# Substitutions in a minibinder against an actinomycete kinase

The site on this actinomycete kinase posed a problem of mixed chemistry. Methionine, leucine and phenylalanine side chains lay among charged residues and beside a loop with exposed backbone, so a 64-residue helical binder had to cover nonpolar surface without stranding polar groups. All structures and effects came from predicting and comparing interfaces, and none was measured.

Target sequence: MTIEIPPSFAELLSNRHADPLLTREFPRHGTSGTEWLEALPRLLTKALNRWELTVDDADPGYIRTGNTAVVIDVLKGKKPAVLKLSWPFMEGAFEHLALREWDGVGAVRLEAAEPRDYALLLERLDHRRSLAGESILDACEVIGTLINTLDRPASPKFQTIAGRSKRWEDEFAGEHPRVPRRLLTQAGSHLKDLVADLKDETVDGTRLIHTDLHDTNVLTPLEPGRGNWLAIDPQAVAGEPAFAVAPMVWNRAEETAHSYNARNHVRMRADIISDVAGLDEERVRVWTFVRLVQNAVWAANENDEDGLTRYIFLAKMFAQ

Starting binder, the first template: SETEEEREKLWQEVIDYVKKHDVDVNEDQLKELFDKNFPDIKKVKENLEETIHFLFALSIIKYE

Residues below belong to the binder unless assigned to the target.

1. P39E was predicted to impair binding severely. The loop proline had rested against target P27, and the mutant could not be placed reliably. Glutamate may have removed both a nonpolar contact and a restraint on the loop.

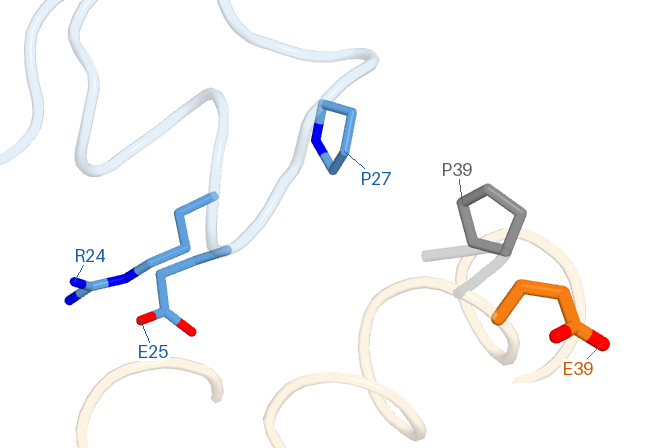
P39E near target R24, E25 and P27, with the old side chain gray, the new one orange and target residues blue. Throughout, dashed lines are the polar contacts of just the one model drawn; only those that persist from model to model count as bonds in the text.

2. F56K, in helix 4, sent computed binding sharply down. The ring had lain against target K157, and no dependable binding mode remained without it. Lysine probably gave up that packing while bringing like charges together.

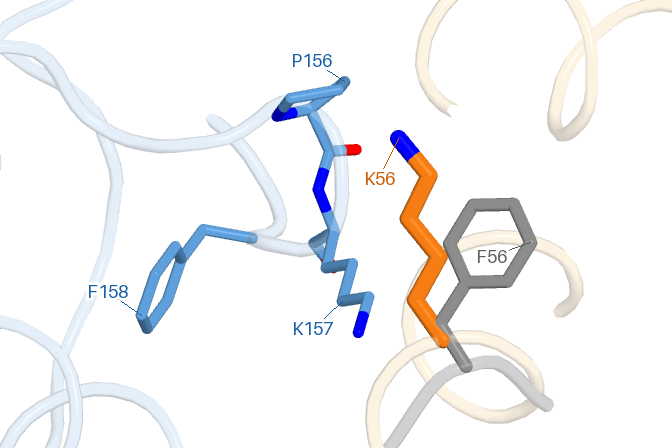
F56K laid onto the template's pose, with target P156, K157 and F158.

3. H53F was strongly disfavored by the calculation. From helix 4, histidine had contacted target F94, F158 and Q159 and hydrogen-bonded to the target backbone at P156 and F158. The mutant's placement was uncertain, plausibly because a phenyl ring cannot supply those bonds.

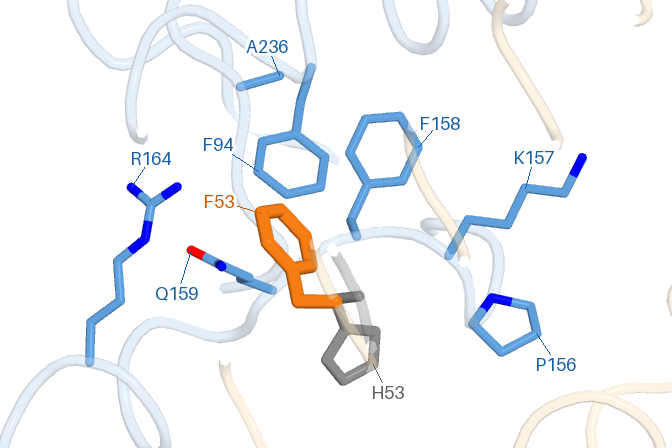
H53F laid onto the template's pose, with target F94, P156, F158 and Q159.

4. Q29W left predicted affinity about the same and was not kept. Neither side chain at this helix 2 position engaged the target steadily. Elsewhere, N47 met target L21 and H53 lost its hydrogen bond to target P156, suggesting that this bond was dispensable.

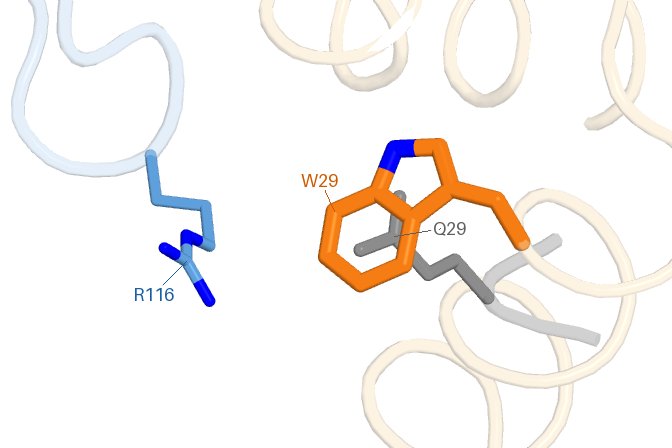
Q29W with target R116.

5. With E49R, predicted affinity was far lower. The helix 4 glutamate had only grazed target G163, yet the arginine mutant had no reliable placement. So slight a contact did not explain the loss, although reversed charge or added length may have mattered.

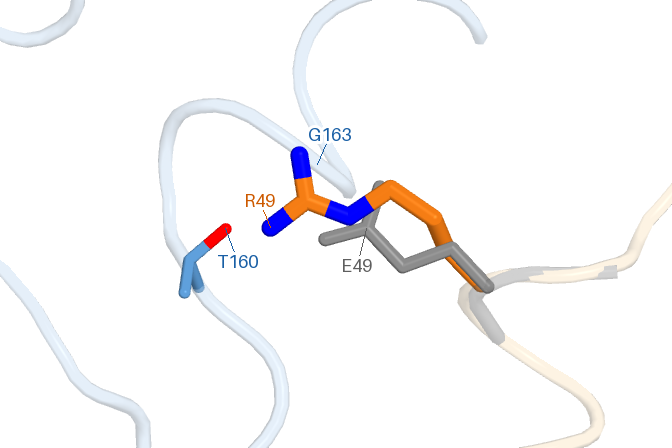
E49R laid onto the template's pose, with target T160 and G163.

6. L58Y was predicted to impair binding. Leucine, in helix 4, had packed against target H29 and R116, with a hydrogen bond from its backbone to the latter. Tyrosine met target F26 instead, in a different binding arrangement, perhaps because the larger ring did not fit the original one.

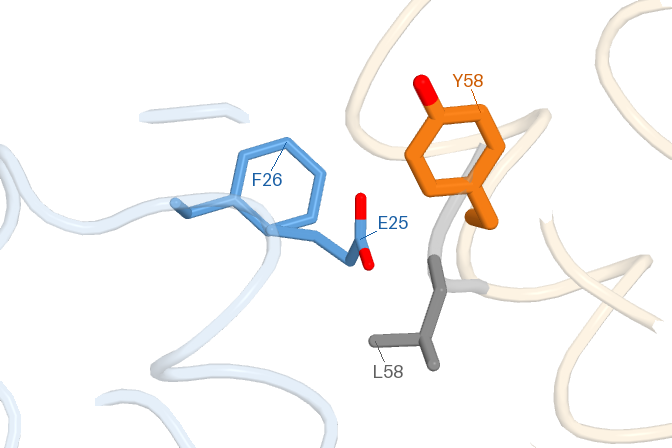
L58Y with target E25 and F26, the old binder laid onto the new pose.

7. N37V made little difference to computed binding, and the template stayed. At the end of helix 2, glancing contacts along target F26 to H29 gave way to valine packing against target F26. E50 also reached target Q159 while H21 left target P156, so gains and losses may have cancelled.

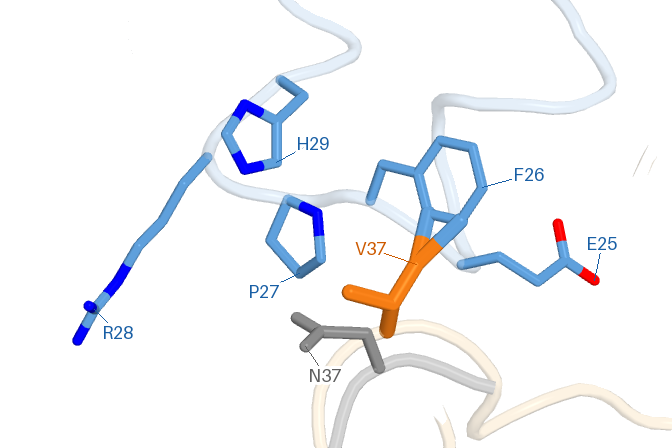
N37V with target F26, P27, R28 and H29.

8. H53W lowered predicted affinity greatly. Histidine's packing and backbone bonds at the target loop around F158 were replaced by no credible complex. Tryptophan has a ring NH, but its bulk and donor geometry presumably did not suit that loop.

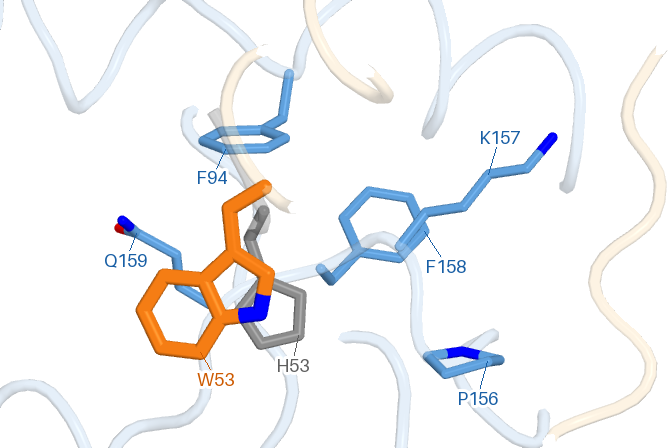
H53W with target F94, P156, F158 and Q159.

9. E49D was predicted to improve binding, and this mutant became the template. Where glutamate had skimmed target G163, aspartate hydrogen-bonded to target Q159. E50 gained packing against target M90, while H53 lost its bond to target P156. Since the charge was unchanged, the shorter side chain probably positioned the carboxylate better.

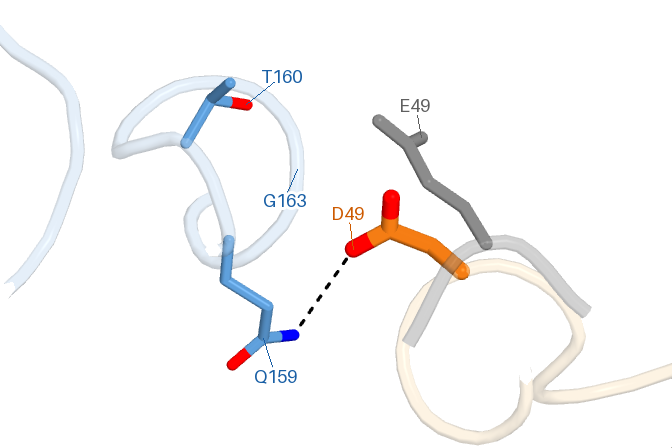
E49D with target Q159, T160 and G163.

10. F54Q sent computed binding sharply up and joined E49D in the template. Phenylalanine, in helix 4, had contacted target M90 and A93; glutamine retained only the methionine, and the binder shifted. In helix 2, K36 gained packing and a salt bridge with target E25, and N37 reached target L21. Packing was lost between E50 and target M90, H53 and target F94, and A57 and target A93. Removing the bulky ring may have let the whole binder seat more favorably.

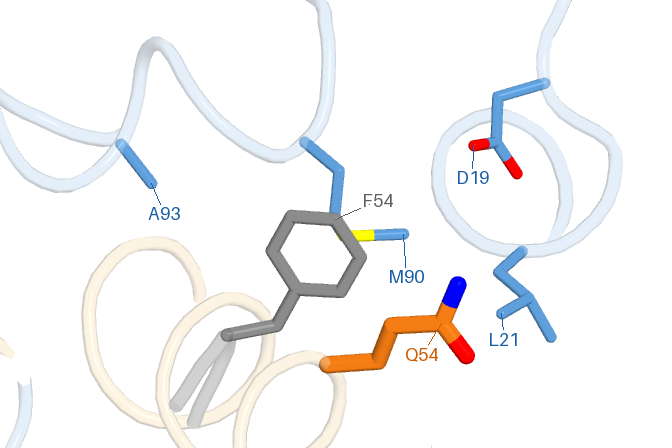
F54Q with target D19, L21, M90 and A93.

11. On the new template, H53E was heavily disfavored by the calculation. Histidine had still bonded to the backbone of target F158 and packed against target F158 and Q159, whereas the mutant found no convincing position. A likely reason was that a carboxylate offers neither a ring nor a hydrogen-bond donor.

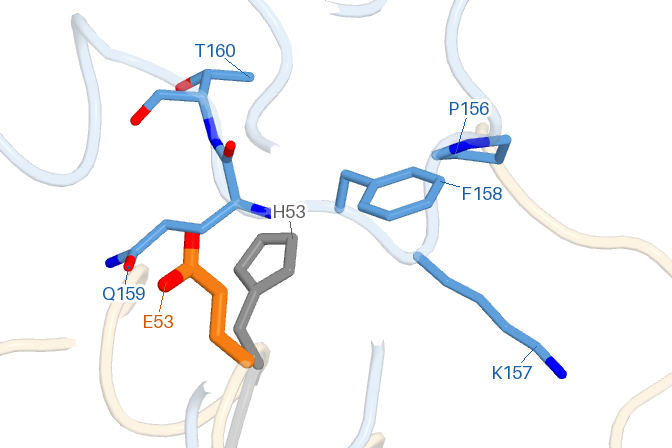
H53E laid onto the template's pose, with target K157, F158 and Q159.

12. D24L gave a much lower predicted affinity and an ill-defined complex. This loop residue had bonded to target K157 through its own backbone, which leucine also has, so the contact alone did not explain the result. Aspartate may have supported the loop's shape.

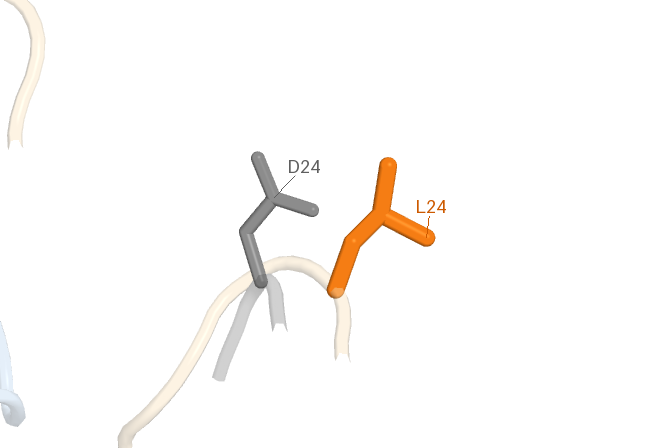
D24L laid onto the template's pose, with no target residue near enough to draw.

13. Computed binding fell steeply with H53Y. No trustworthy arrangement replaced histidine's contacts with target F158 and Q159. Tyrosine can donate a hydrogen bond, but its hydroxyl probably lay too far out to meet the same backbone group.

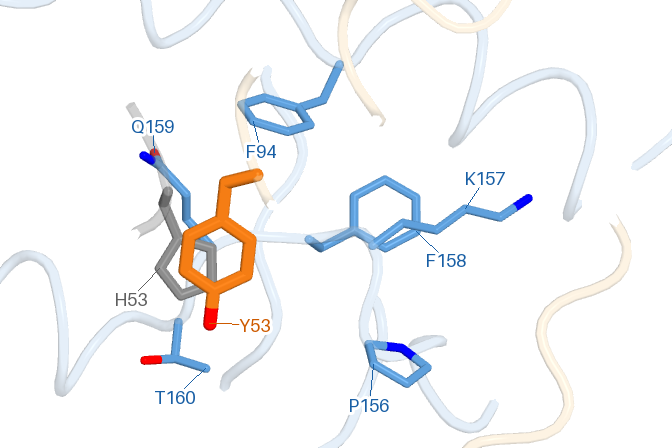
H53Y with target F94, P156, F158 and Q159.

14. I61R was predicted to weaken binding greatly. Isoleucine, late in helix 4, had nestled among target F26, A93, P115 and Y118, and the mutant could not be positioned with confidence. That largely nonpolar pocket seemed ill suited to a long, charged side chain.

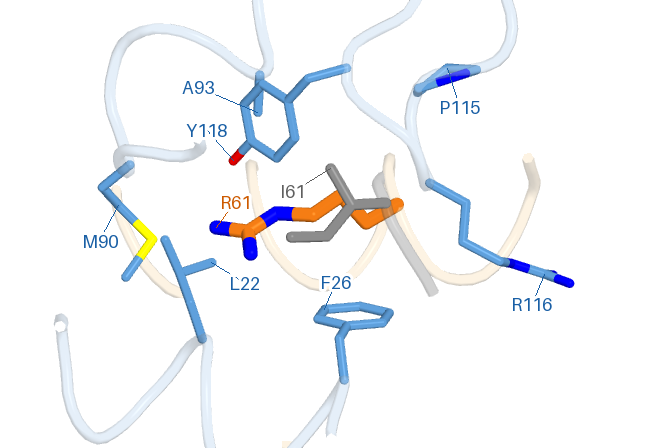
I61R laid onto the template's pose, with target F26, A93, P115 and Y118.

15. The calculation strongly disfavored F56E. The ring had by now covered target F94 as well as K157, and glutamate left the binding mode unresolved, despite its potential to pair with lysine. With either charge disfavored here, lost nonpolar packing was the likelier common cause.

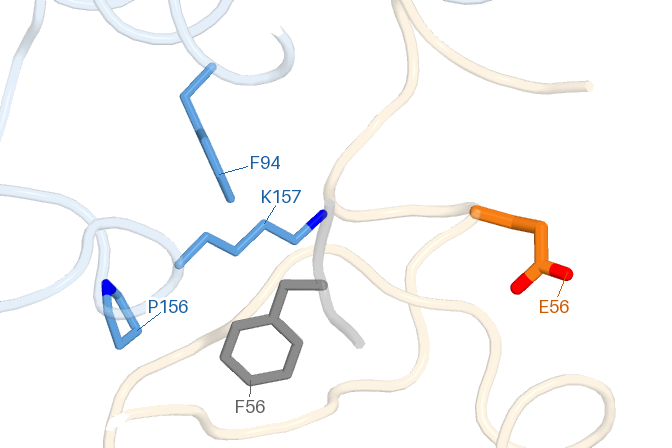
F56E laid onto the template's pose, with target F94, P156 and K157.

16. Q54L left computed binding essentially unchanged, so glutamine stayed. Leucine kept the contact with target M90 and added target L22 as the binder shifted. N47 bonded to target R167 and E50 packed against target L21 and M90, while K36 parted from target E25 and N37 from target L21. Because leucine did about as well, the earlier gain probably owed more to removing phenylalanine than to glutamine's polarity.

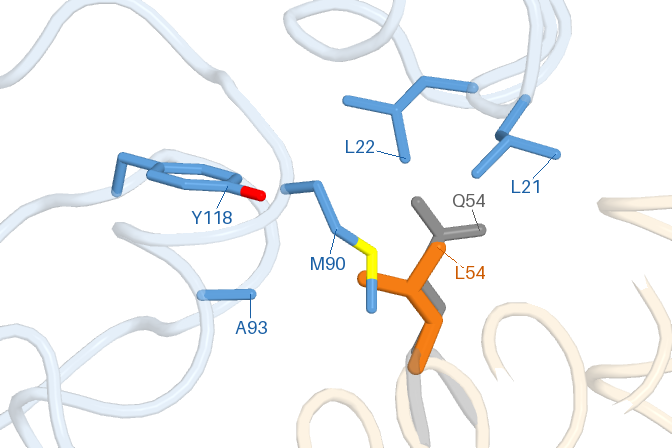
Q54L with target L21, L22 and M90, the old binder laid onto the new pose.

The best design carried E49D and F54Q. Its predicted binding was far better than that of the start, and its interface was modelled with confidence.

Final binder: SETEEEREKLWQEVIDYVKKHDVDVNEDQLKELFDKNFPDIKKVKENLDETIHQLFALSIIKYE

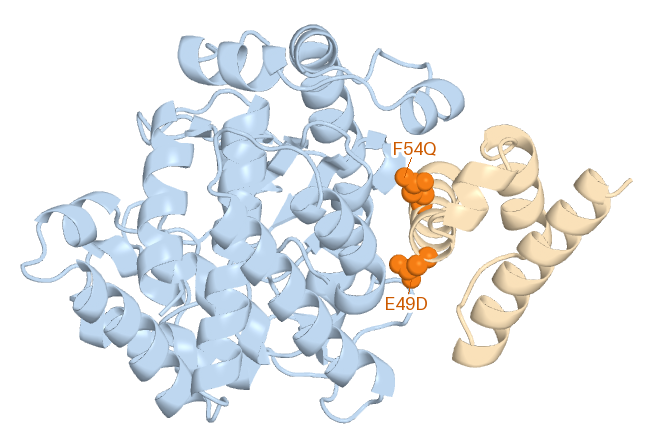
The final complex, with the target pale blue, the binder pale orange and the side chains changed by E49D and F54Q as orange spheres.

The predictions favored an interface carried by helix 4. They called for histidine at 53 against the backbone of target F158, phenylalanine at 56 against target F94 and K157, and a nonpolar residue such as isoleucine at 61 among target F26, A93, P115 and Y118. A short acid was preferred at 49, beside target Q159, and a medium-sized, nonaromatic side chain, glutamine or leucine, at 54 against target M90. On the flanks of the final model, Y17, H21, V23 and D24 held target P156 and K157. Salt bridges joined K36 and K62 to target E25, E50 to target R167, and E64 to target K157, though none of these bridging residues was itself substituted.

The changes to avoid, by the same predictions, were another aromatic or an acid at 53, either charge at 56, arginine at 49 or 61, phenylalanine at 54 and tyrosine at 58. The loop residues D24 and P39 also appeared best left alone, on the evidence of one substitution each.